# Designing a minibinder against BP0148

This site on BP0148, a UPF0065 protein from Bordetella pertussis, mixes hydrophobic side chains with charged groups and loop backbone. A binder has to cover the greasy patches while compensating polar groups for the water it displaces. The structures and binding effects below were computed, so they are presumably sensible estimates, but none was measured.

Target sequence: DTFPSRPIRLIVPFGPGGITDLIARQAALGMAEKLGQPVIIENKPSAGHIVAMQTVAQATPDGYTILLGSNTGFTVAPHMYKNLPFRIDTLQPIAPINTAPTVLLARPDFPANNLTELIQYIKDNPGKLNYGSFGIGTSAHLGMEIMKSDLGLNIMHIPYRGDAQGLLALKAKEVDIAYITLFSAQARIRAGEFKALGVLQNDRLTAFPDIQTTVEVGSKNSGMPVWIAFFAPPGTPDAVMRKLESATRSASTAPAFVEFLHNNGVEPWNPSNQDLMRFIQDQLNRSGPIIQEIGLQPQ

Starting binder, 80 residues: QDFDEEENFDDDFLRQMIKRYKEEGNPDDLRIYYRKKEGDDGNGYIVIIFGRYPYEIPVDVISDELLKELLELIKKMKKN

The two are predicted to dock like this:
């Protein structure tokens, strides 16, 4: 009844001005219309998203401090940092917002045109191919290494700093294939500069429904999407949680918001909160073993 | 706009590989060497073979301090 009676803080573990910050601001505007109070962005970037996660995990559970959470803090950081000052299983899901797909690109003259053909081509050329990613321990790296293990593939990893360097490496033939975000890839796919062999996730892209997912081709554990959802502190009352969820889903499903996401190579994502938490737990469980197998340990 | 939303662990990985090599010294489990890139002096790759997990890490993604430490380690390995 009295909630909300003052502004709500949305803690964002990303710097201002990037696409995640813009998504948060658009969602916050839509939430504010429904709630009748402002939703104010507070950017708190840090290694492992630890500062943002801790801030909200320790906040008063009254609905006035909420978190933008992602795979970094929920599924990777627990395996990379020994002494997290919070428990991720106690944060309460408000609603999912989006995924940020990663596509596997090749030059147009590469002999495979989809994941099925790529798998056979790698098996016919063991140890002769390289794949690029945007860094060690990222979703592309972990997902591809799971796929390699599931399917018995022998292909060498070259990490790059990001999409731009990966695309240059692909063009220069330094790698045979490269994982690139859909944000950077979509215009290049449509122009025919590169072809898309696959998507590192469970469900097909809405924008490119003909691209196979790694899960479809027999690597059921390799889906490692980048995702965003909102969360509240442990112990937030059910009535407050329902108001937050209703406002957030109203904002995240609005046609203008969905169009904004699609224009930026980002996909709407609207599972139930129960499915969201199951998905997060599953991703967390998949990440630990592969992180250790590839040579990373918690610090 | 910047879309690189994921934290990478390139430096952490390299520090852990250096530590493992100093503590274990087992070439069957861990090999580290330098491979020069054709036609580009001063550039190349640190190659790390950790069991069955091969890496070619471009030197330009490695901090100056870590690269110096890796190159010193590689020099010591050549004298064996």
């Amino acid at each position: 009844d009295t909630f909300p009676s003052r502004p709500i803080r949305l803690i964002v573990p990303f710097g201002p001005g990037g696409i995640t910050d813009l998504i948060a601001r658009q969602a916050a505007l839509g939430m504010a219309e429904k709630l009748g109070q402002p939703v104010i962005i507070e950017n708190k970037p840090s290694a492992g998203h630890i500062v943002a996660m801790q801030t909200v995990a320790q906040a008063t559970p009254d609905g006035y401090t909420i978190l933008l959470g992602s795979n970094t803090g929920f599924t990777v950081a627990p395996h990379m940092y020994k002494n997290l000052p919070f428990r991720i299983d106690t944060l309460q899901p408000i609603a999912p917002i989006n995924t940020a797909p990663t596509v596997l690109l090749a030059r147009p003259d590469f002999p495979a045109n989809n994941l099925t053909e790529l798998i056979q081509y790698i098996k016919d050329n063991p140890g002769k191919l390289n794949y690029g990613s945007f860094g060690i321990g990222t979703s592309a790296h972990l997902g591809m290494e799971i796929m390699k293990s599931d399917l018995g593939l022998n292909i060498m990893h070259i990490p790059y700093r990001g999409d731009a360097q990966g695309l240059l490496a692909l063009k220069a033939k330094e790698v045979d294939i490269a994982y690139i975000t859909l944000f950077s890839a979509q215009a290049r796919i449509r122009a025919g500069e590169f072809k898309a062999l696959g998507v590192l996730q469970n469900d097909r892209l809405t924008a490119f429904p003909d691209i196979q997912t790694t899960v479809e081709v027999g690597s059921k554990n390799s889906g490692m999407p980048v995702w965003i959802a909102f969360f509240a502190p442990p112990g937030t009352p059910d009535a407050v949680m329902r108001k937050l969820e209703s406002a957030t889903r109203s904002a995240s499903t609005a046609p203008a918001f969905v169009e904004f996401l699609h224009n930026n190579g980002v996909e709407p994502w609207n599972p139930s909160n129960q499915d969201l938490m199951r998905f997060i737990q599953d991703q967390l469980n998949r990440s630990g073993p592969i992180i250790q197998e590839i040579g990373l340990q918690p610090q | 706009q910047d879309f690189d939303e994921e934290e990478n662990f390139d430096d952490d990985f390299l520090r852990q590989m250096i530590k493992r090599y100093k503590e274990e010294g087992n070439p069957d489990d861990l090999r580290i060497y330098y491979r020069k890139k054709e036609g580009d002096d001063g550039n190349g790759y640190i190659v790390i073979i950790f069991g069955r997990y091969p890496y070619e890490i471009p030197v330009d993604v490695i901090s100056d301090e870590l690269l110096k430490e890796l190159l010193e380690l590689i020099k010591k390995m050549k004298k064996n």

## The first helix and its neighbouring contacts

The first design changed binder arginine 20 to leucine. From the first helix, the arginine had hydrogen-bonded to the backbone of target Gly295. The design was predicted to bind far worse than the start, and no reliable bound arrangement emerged. Leucine's side chain cannot donate that bond, which may explain the loss.

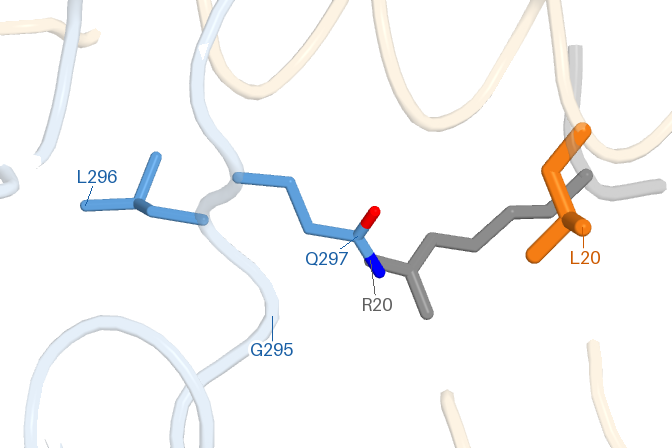
Arginine 20 to leucine near target Gly295, Leu296 and Gln297, with the old side chain gray, the new one orange and target residues blue. These views use one predicted model apiece and draw its polar contacts as dashes; the text counts only contacts that most of the models share.

The next paired aspartate 2 to glutamate with tyrosine 53 to histidine. Asp2, in the binder's N-terminal loop, had grazed target Gly18 and Ile19. Tyr53, on the third strand, had hydrogen-bonded to target Glu293 and rested against it and Ile294. Predicted binding was far worse than for the start. The binder's placement became uncertain, and neither mutation could be blamed individually.

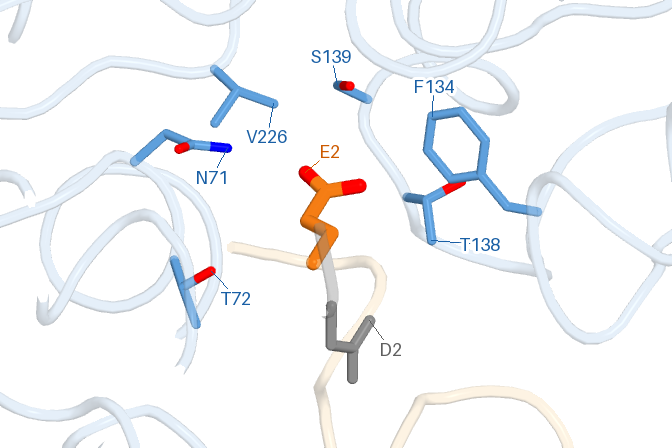
Aspartate 2 to glutamate, overlaid on the earlier pose, with target Asn71, Thr138 and Ser139.

Glutamate 6 to phenylalanine came with glutamate 23 to lysine. The loop residue Glu6 had hydrogen-bonded to target Asn71 and Ser139 and lain against Thr138 and Val226, while helical Glu23 had no lasting contact. This design was also predicted to bind far worse than the start, with no dependable pose. Losing Glu6's hydrogen bonds was a plausible cause, though not isolated.

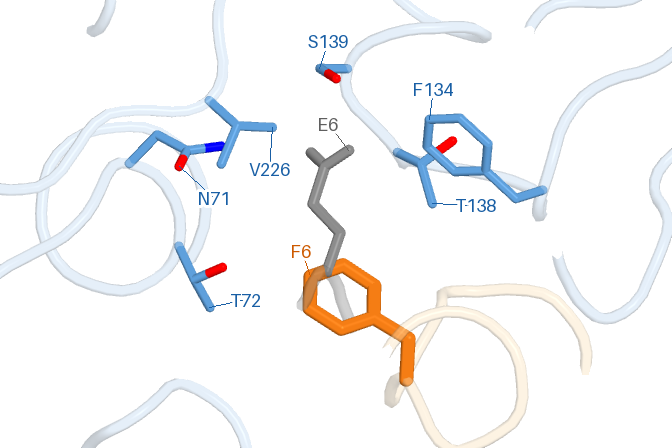
Glutamate 6 to phenylalanine, overlaid on the earlier pose, with target Asn71, Ser139 and Val226.

In the first helix, aspartate 10 to serine was combined with aspartate 12 to tyrosine. Asp10 had touched target Ile136 and hydrogen-bonded to its backbone, and Asp12 had bonded to target Gln299. The pair was predicted to bind better and became the best design so far. Ser10 kept the Ile136 contacts, while Tyr12 spread over target Met80, Leu296, Gln297 and Gln299, bonding to the backbone of the last two. The added coverage, the reduced negative charge or both may have helped.

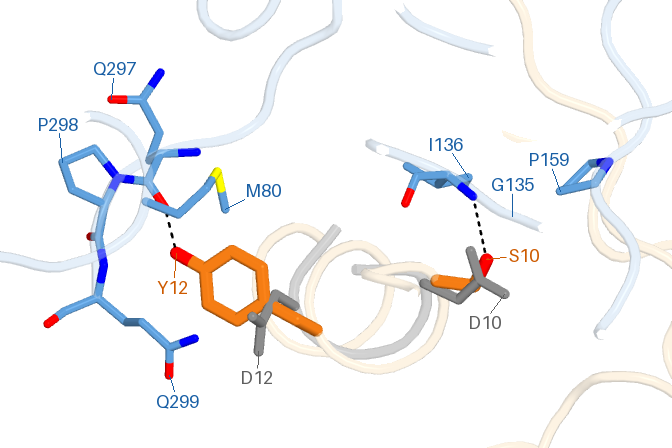
Aspartate 10 to serine and aspartate 12 to tyrosine, with target Met80, Ile136, Gln297 and Gln299.

On that background came phenylalanine 13 to tyrosine, at a helix position whose ring had lain against target Ile136, Gly295 and Leu296. Binding was predicted to be worse. Tyr13 kept Ile136 and Leu296 but lost Gly295, suggesting that a hydroxyl fitted this largely nonpolar patch poorly.

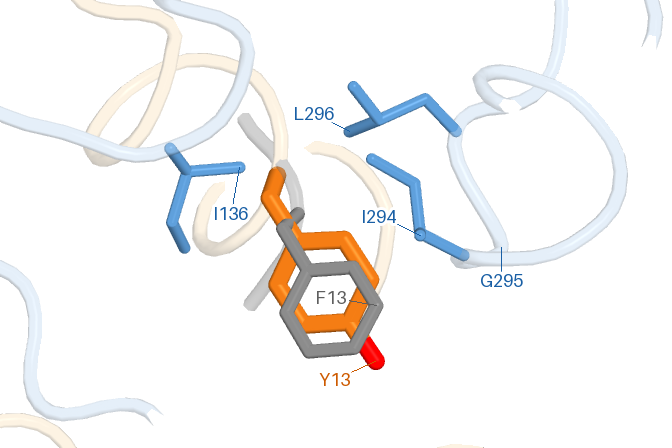
Phenylalanine 13 to tyrosine, with target Ile136, Gly295 and Leu296.

## The N-terminal loop

Aspartate 2 to asparagine altered a residue that now only brushed target Phe183. Predicted binding was about the same, and the mutation was not kept. Asn2 grazed target Ile19 instead, so the charge at this peripheral position seemed to matter little.

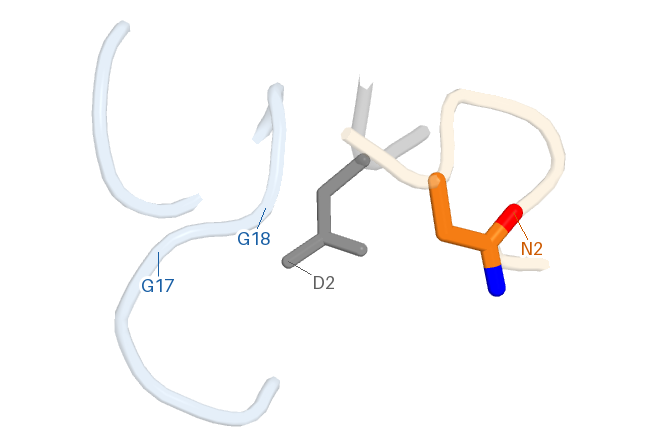
Aspartate 2 to asparagine, with target Gly17 and Gly18.

Another design joined glutamate 6 to leucine with glutamate 56 to lysine. Glu6 had hydrogen-bonded to target Ser139 and touched Thr138 and Val226, and Glu56, on the third strand, had rested on target Met156. It was predicted to bind far worse than the best design so far and could not be placed reliably. Leucine lacks glutamate's hydrogen-bond acceptors, but the charge reversal at position 56 may also have contributed.

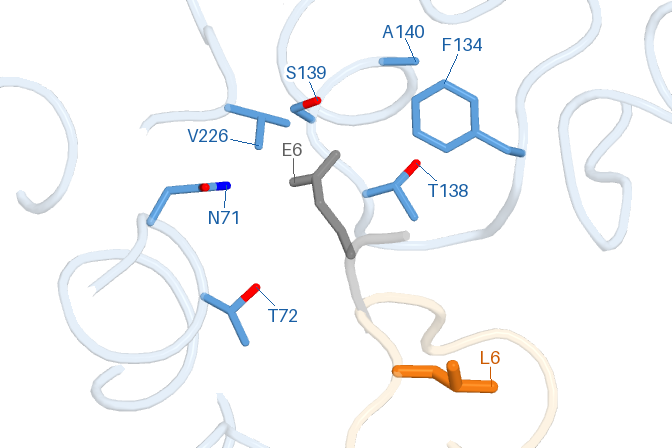
Glutamate 6 to leucine, overlaid on the earlier pose, with target Thr138, Ser139 and Val226.

Asparagine 8 to leucine replaced a loop residue that had hydrogen-bonded to the backbone of target Phe134 and touched Gly135. The prediction was for far worse binding, without a trustworthy pose. As the two side chains are similar in size, the polar amide was probably what mattered, either for that bond or for the loop's shape.

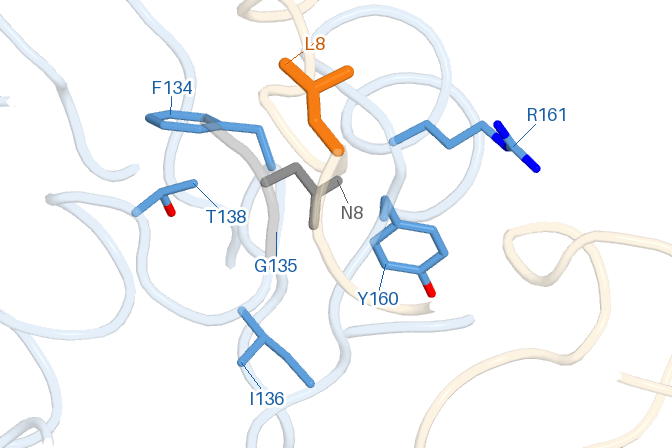
Asparagine 8 to leucine, overlaid on the earlier pose, with target Phe134 and Gly135.

## The strands and loops

Asparagine 43 to lysine was tried with tyrosine 53 to histidine. Asn43, in a loop, had no persistent contact, and Tyr53 at this stage only leaned on target Ile294. This design was predicted to bind better, and both mutations were carried forward. His53 hydrogen-bonded to target Glu145 and Glu293 while still touching Ile294, and Lys43 just reached target Glu174. Histidine's two ring nitrogens plausibly suited the acidic pair. However, it was never tested alone and had fared badly alongside glutamate 2, so the credit remained uncertain.

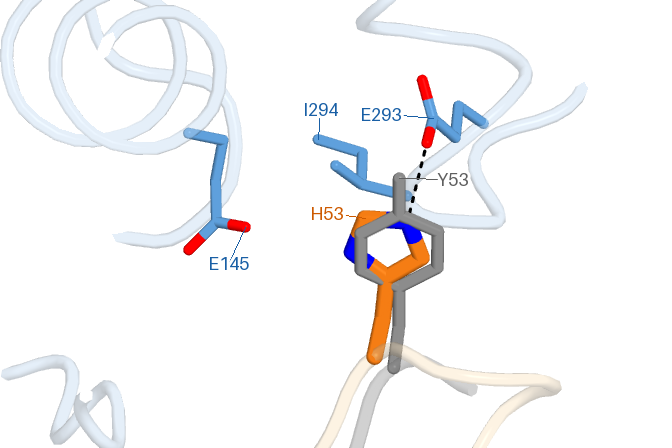
Tyrosine 53 to histidine, with target Glu145, Glu293 and Ile294.

Next, glutamate 7 to valine accompanied tyrosine 45 to isoleucine. Glu7 had hydrogen-bonded to target Tyr81 and the Gly48 backbone while touching Ala47. Tyr45, on the second strand, had lain against target Ile158. Predicted binding became far worse, and the pose was unresolved. Lost hydrogen bonds at position 7 or shorter reach at position 45 could have been responsible.

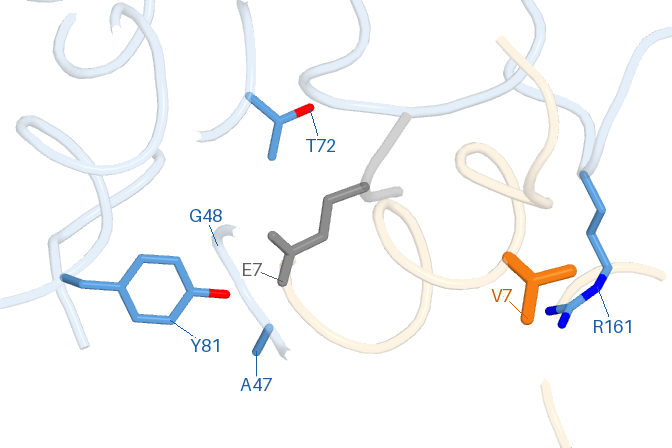
Glutamate 7 to valine, overlaid on the earlier pose, with target Ala47, Gly48 and Tyr81.

Tyrosine 45 to leucine, made alone, altered the same contact with target Ile158. It was predicted to bind worse than the best design so far. Leu45 made no consistent contact with the target, probably because it could not reach as far as the aromatic ring.

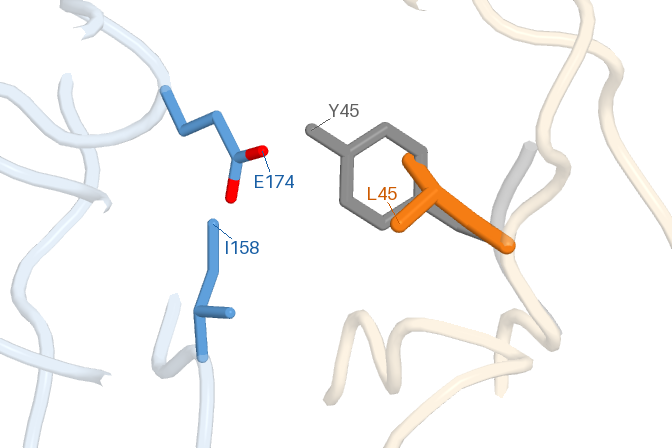
Tyrosine 45 to leucine, with target Ile158 and Glu174.

## The target's C-terminal tail and the binder's loop

Tyrosine 12 to isoleucine replaced the ring that had covered target Met80, Leu296, Gln297 and Gln299 and hydrogen-bonded to the tail's backbone. Better binding was predicted, making this the best design so far. Ile12 touched only Gln299, so its own contacts did not explain the gain. The helix may have settled more favorably, since binder Gln16 gained a hydrogen bond to target Gln299 and binder Met17 regained contact with target Gly295.

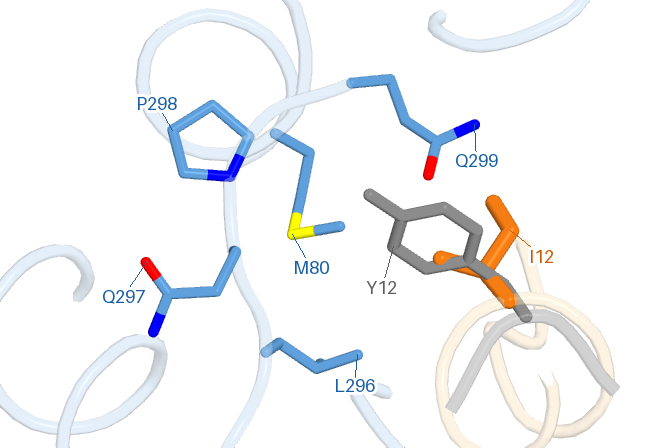
Tyrosine 12 to isoleucine, with target Met80, Leu296 and Gln299.

Glutamate 6 to phenylalanine was then paired with glutamine 16 to asparagine. Glu6 had hydrogen-bonded to target Asn71 and Ser139, and helical Gln16 to target Gln299 and the Gln297 backbone. The pair was predicted to bind worse. Phe6 lay against target Phe134 and Thr181, and the shorter Asn16 still touched Gln297. Both positions had lost their hydrogen bonds, and either loss could have mattered.

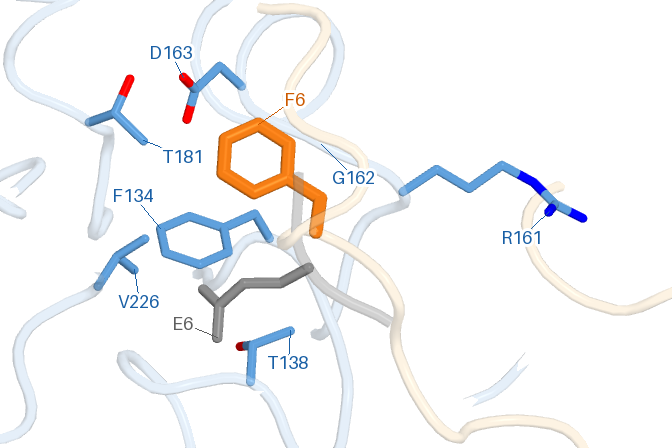
Glutamate 6 to phenylalanine, with target Phe134, Thr138 and Thr181.

Glutamate 7 to arginine reversed the charge of the loop residue that had bonded to target Gly48 and Tyr81. Binding was predicted to be far worse. Arg7 lay against target Phe14, His49 and Thr72 instead, and binder Phe3 lost its contacts with target Ile19, Ala100 and Phe183. The longer, positive side chain apparently could not replace the carboxylate and shifted the loop.

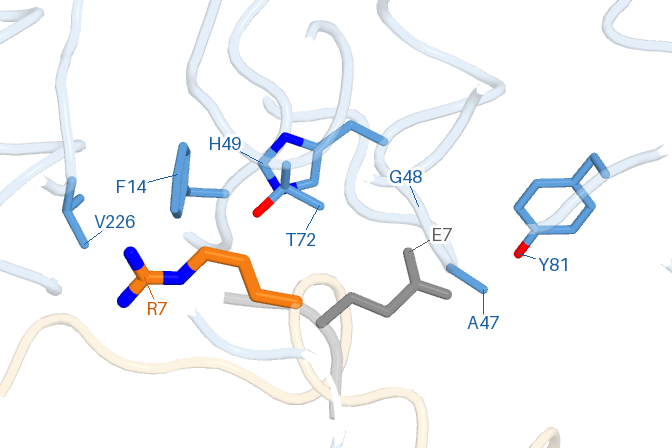
Glutamate 7 to arginine, with target Phe14, Gly48, His49, Thr72 and Tyr81.

## The whole interface

The best design overall carried aspartate 10 to serine, aspartate 12 to isoleucine, asparagine 43 to lysine and tyrosine 53 to histidine. It was predicted to bind far better than the start, with a confidently modelled interface.

Final sequence: QDFDEEENFSDIFLRQMIKRYKEEGNPDDLRIYYRKKEGDDGKGYIVIIFGRHPYEIPVDVISDELLKELLELIKKMKKN

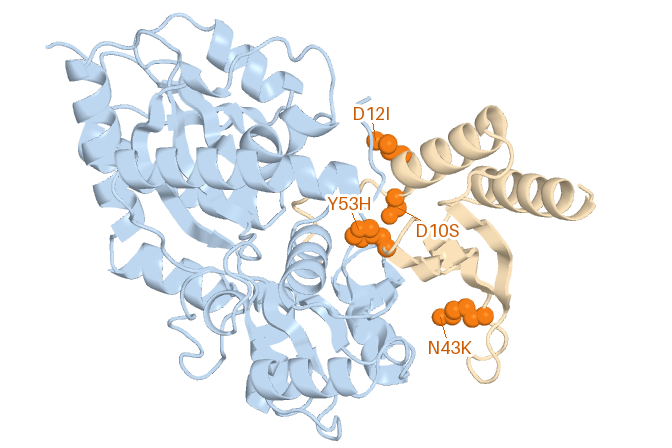
The final complex, with the target pale blue, the binder pale orange and side chains that differ from the start as orange spheres.

In the binder's N-terminal loop, the predictions favored polar side chains flanked by aromatic ones. Glu6 bonded to target Asn71 and Ser139, Glu7 bonded to target Gly48 and Tyr81, and Asn8 sat against target Gly135. Binder Phe3 and Phe9 covered hydrophobic patches on either side, though neither was varied.

In the helix, they favored phenylalanine at 13, isoleucine over tyrosine at 12, and arginine over leucine at 20, although Arg20 had no steady contact in the final model. On the strands, they favored tyrosine at 45, while binder Pro54 and Glu56 paired with the backbone of target His157. Support for hydrogen-bonding Ser10 and Gln16, and for Lys43 and His53 facing target glutamates, came only from paired mutations.

The predictions argued against hydrophobic replacements at binder positions 6 to 8, arginine at 7, an added hydroxyl at 13 and shorter aliphatic side chains at 45.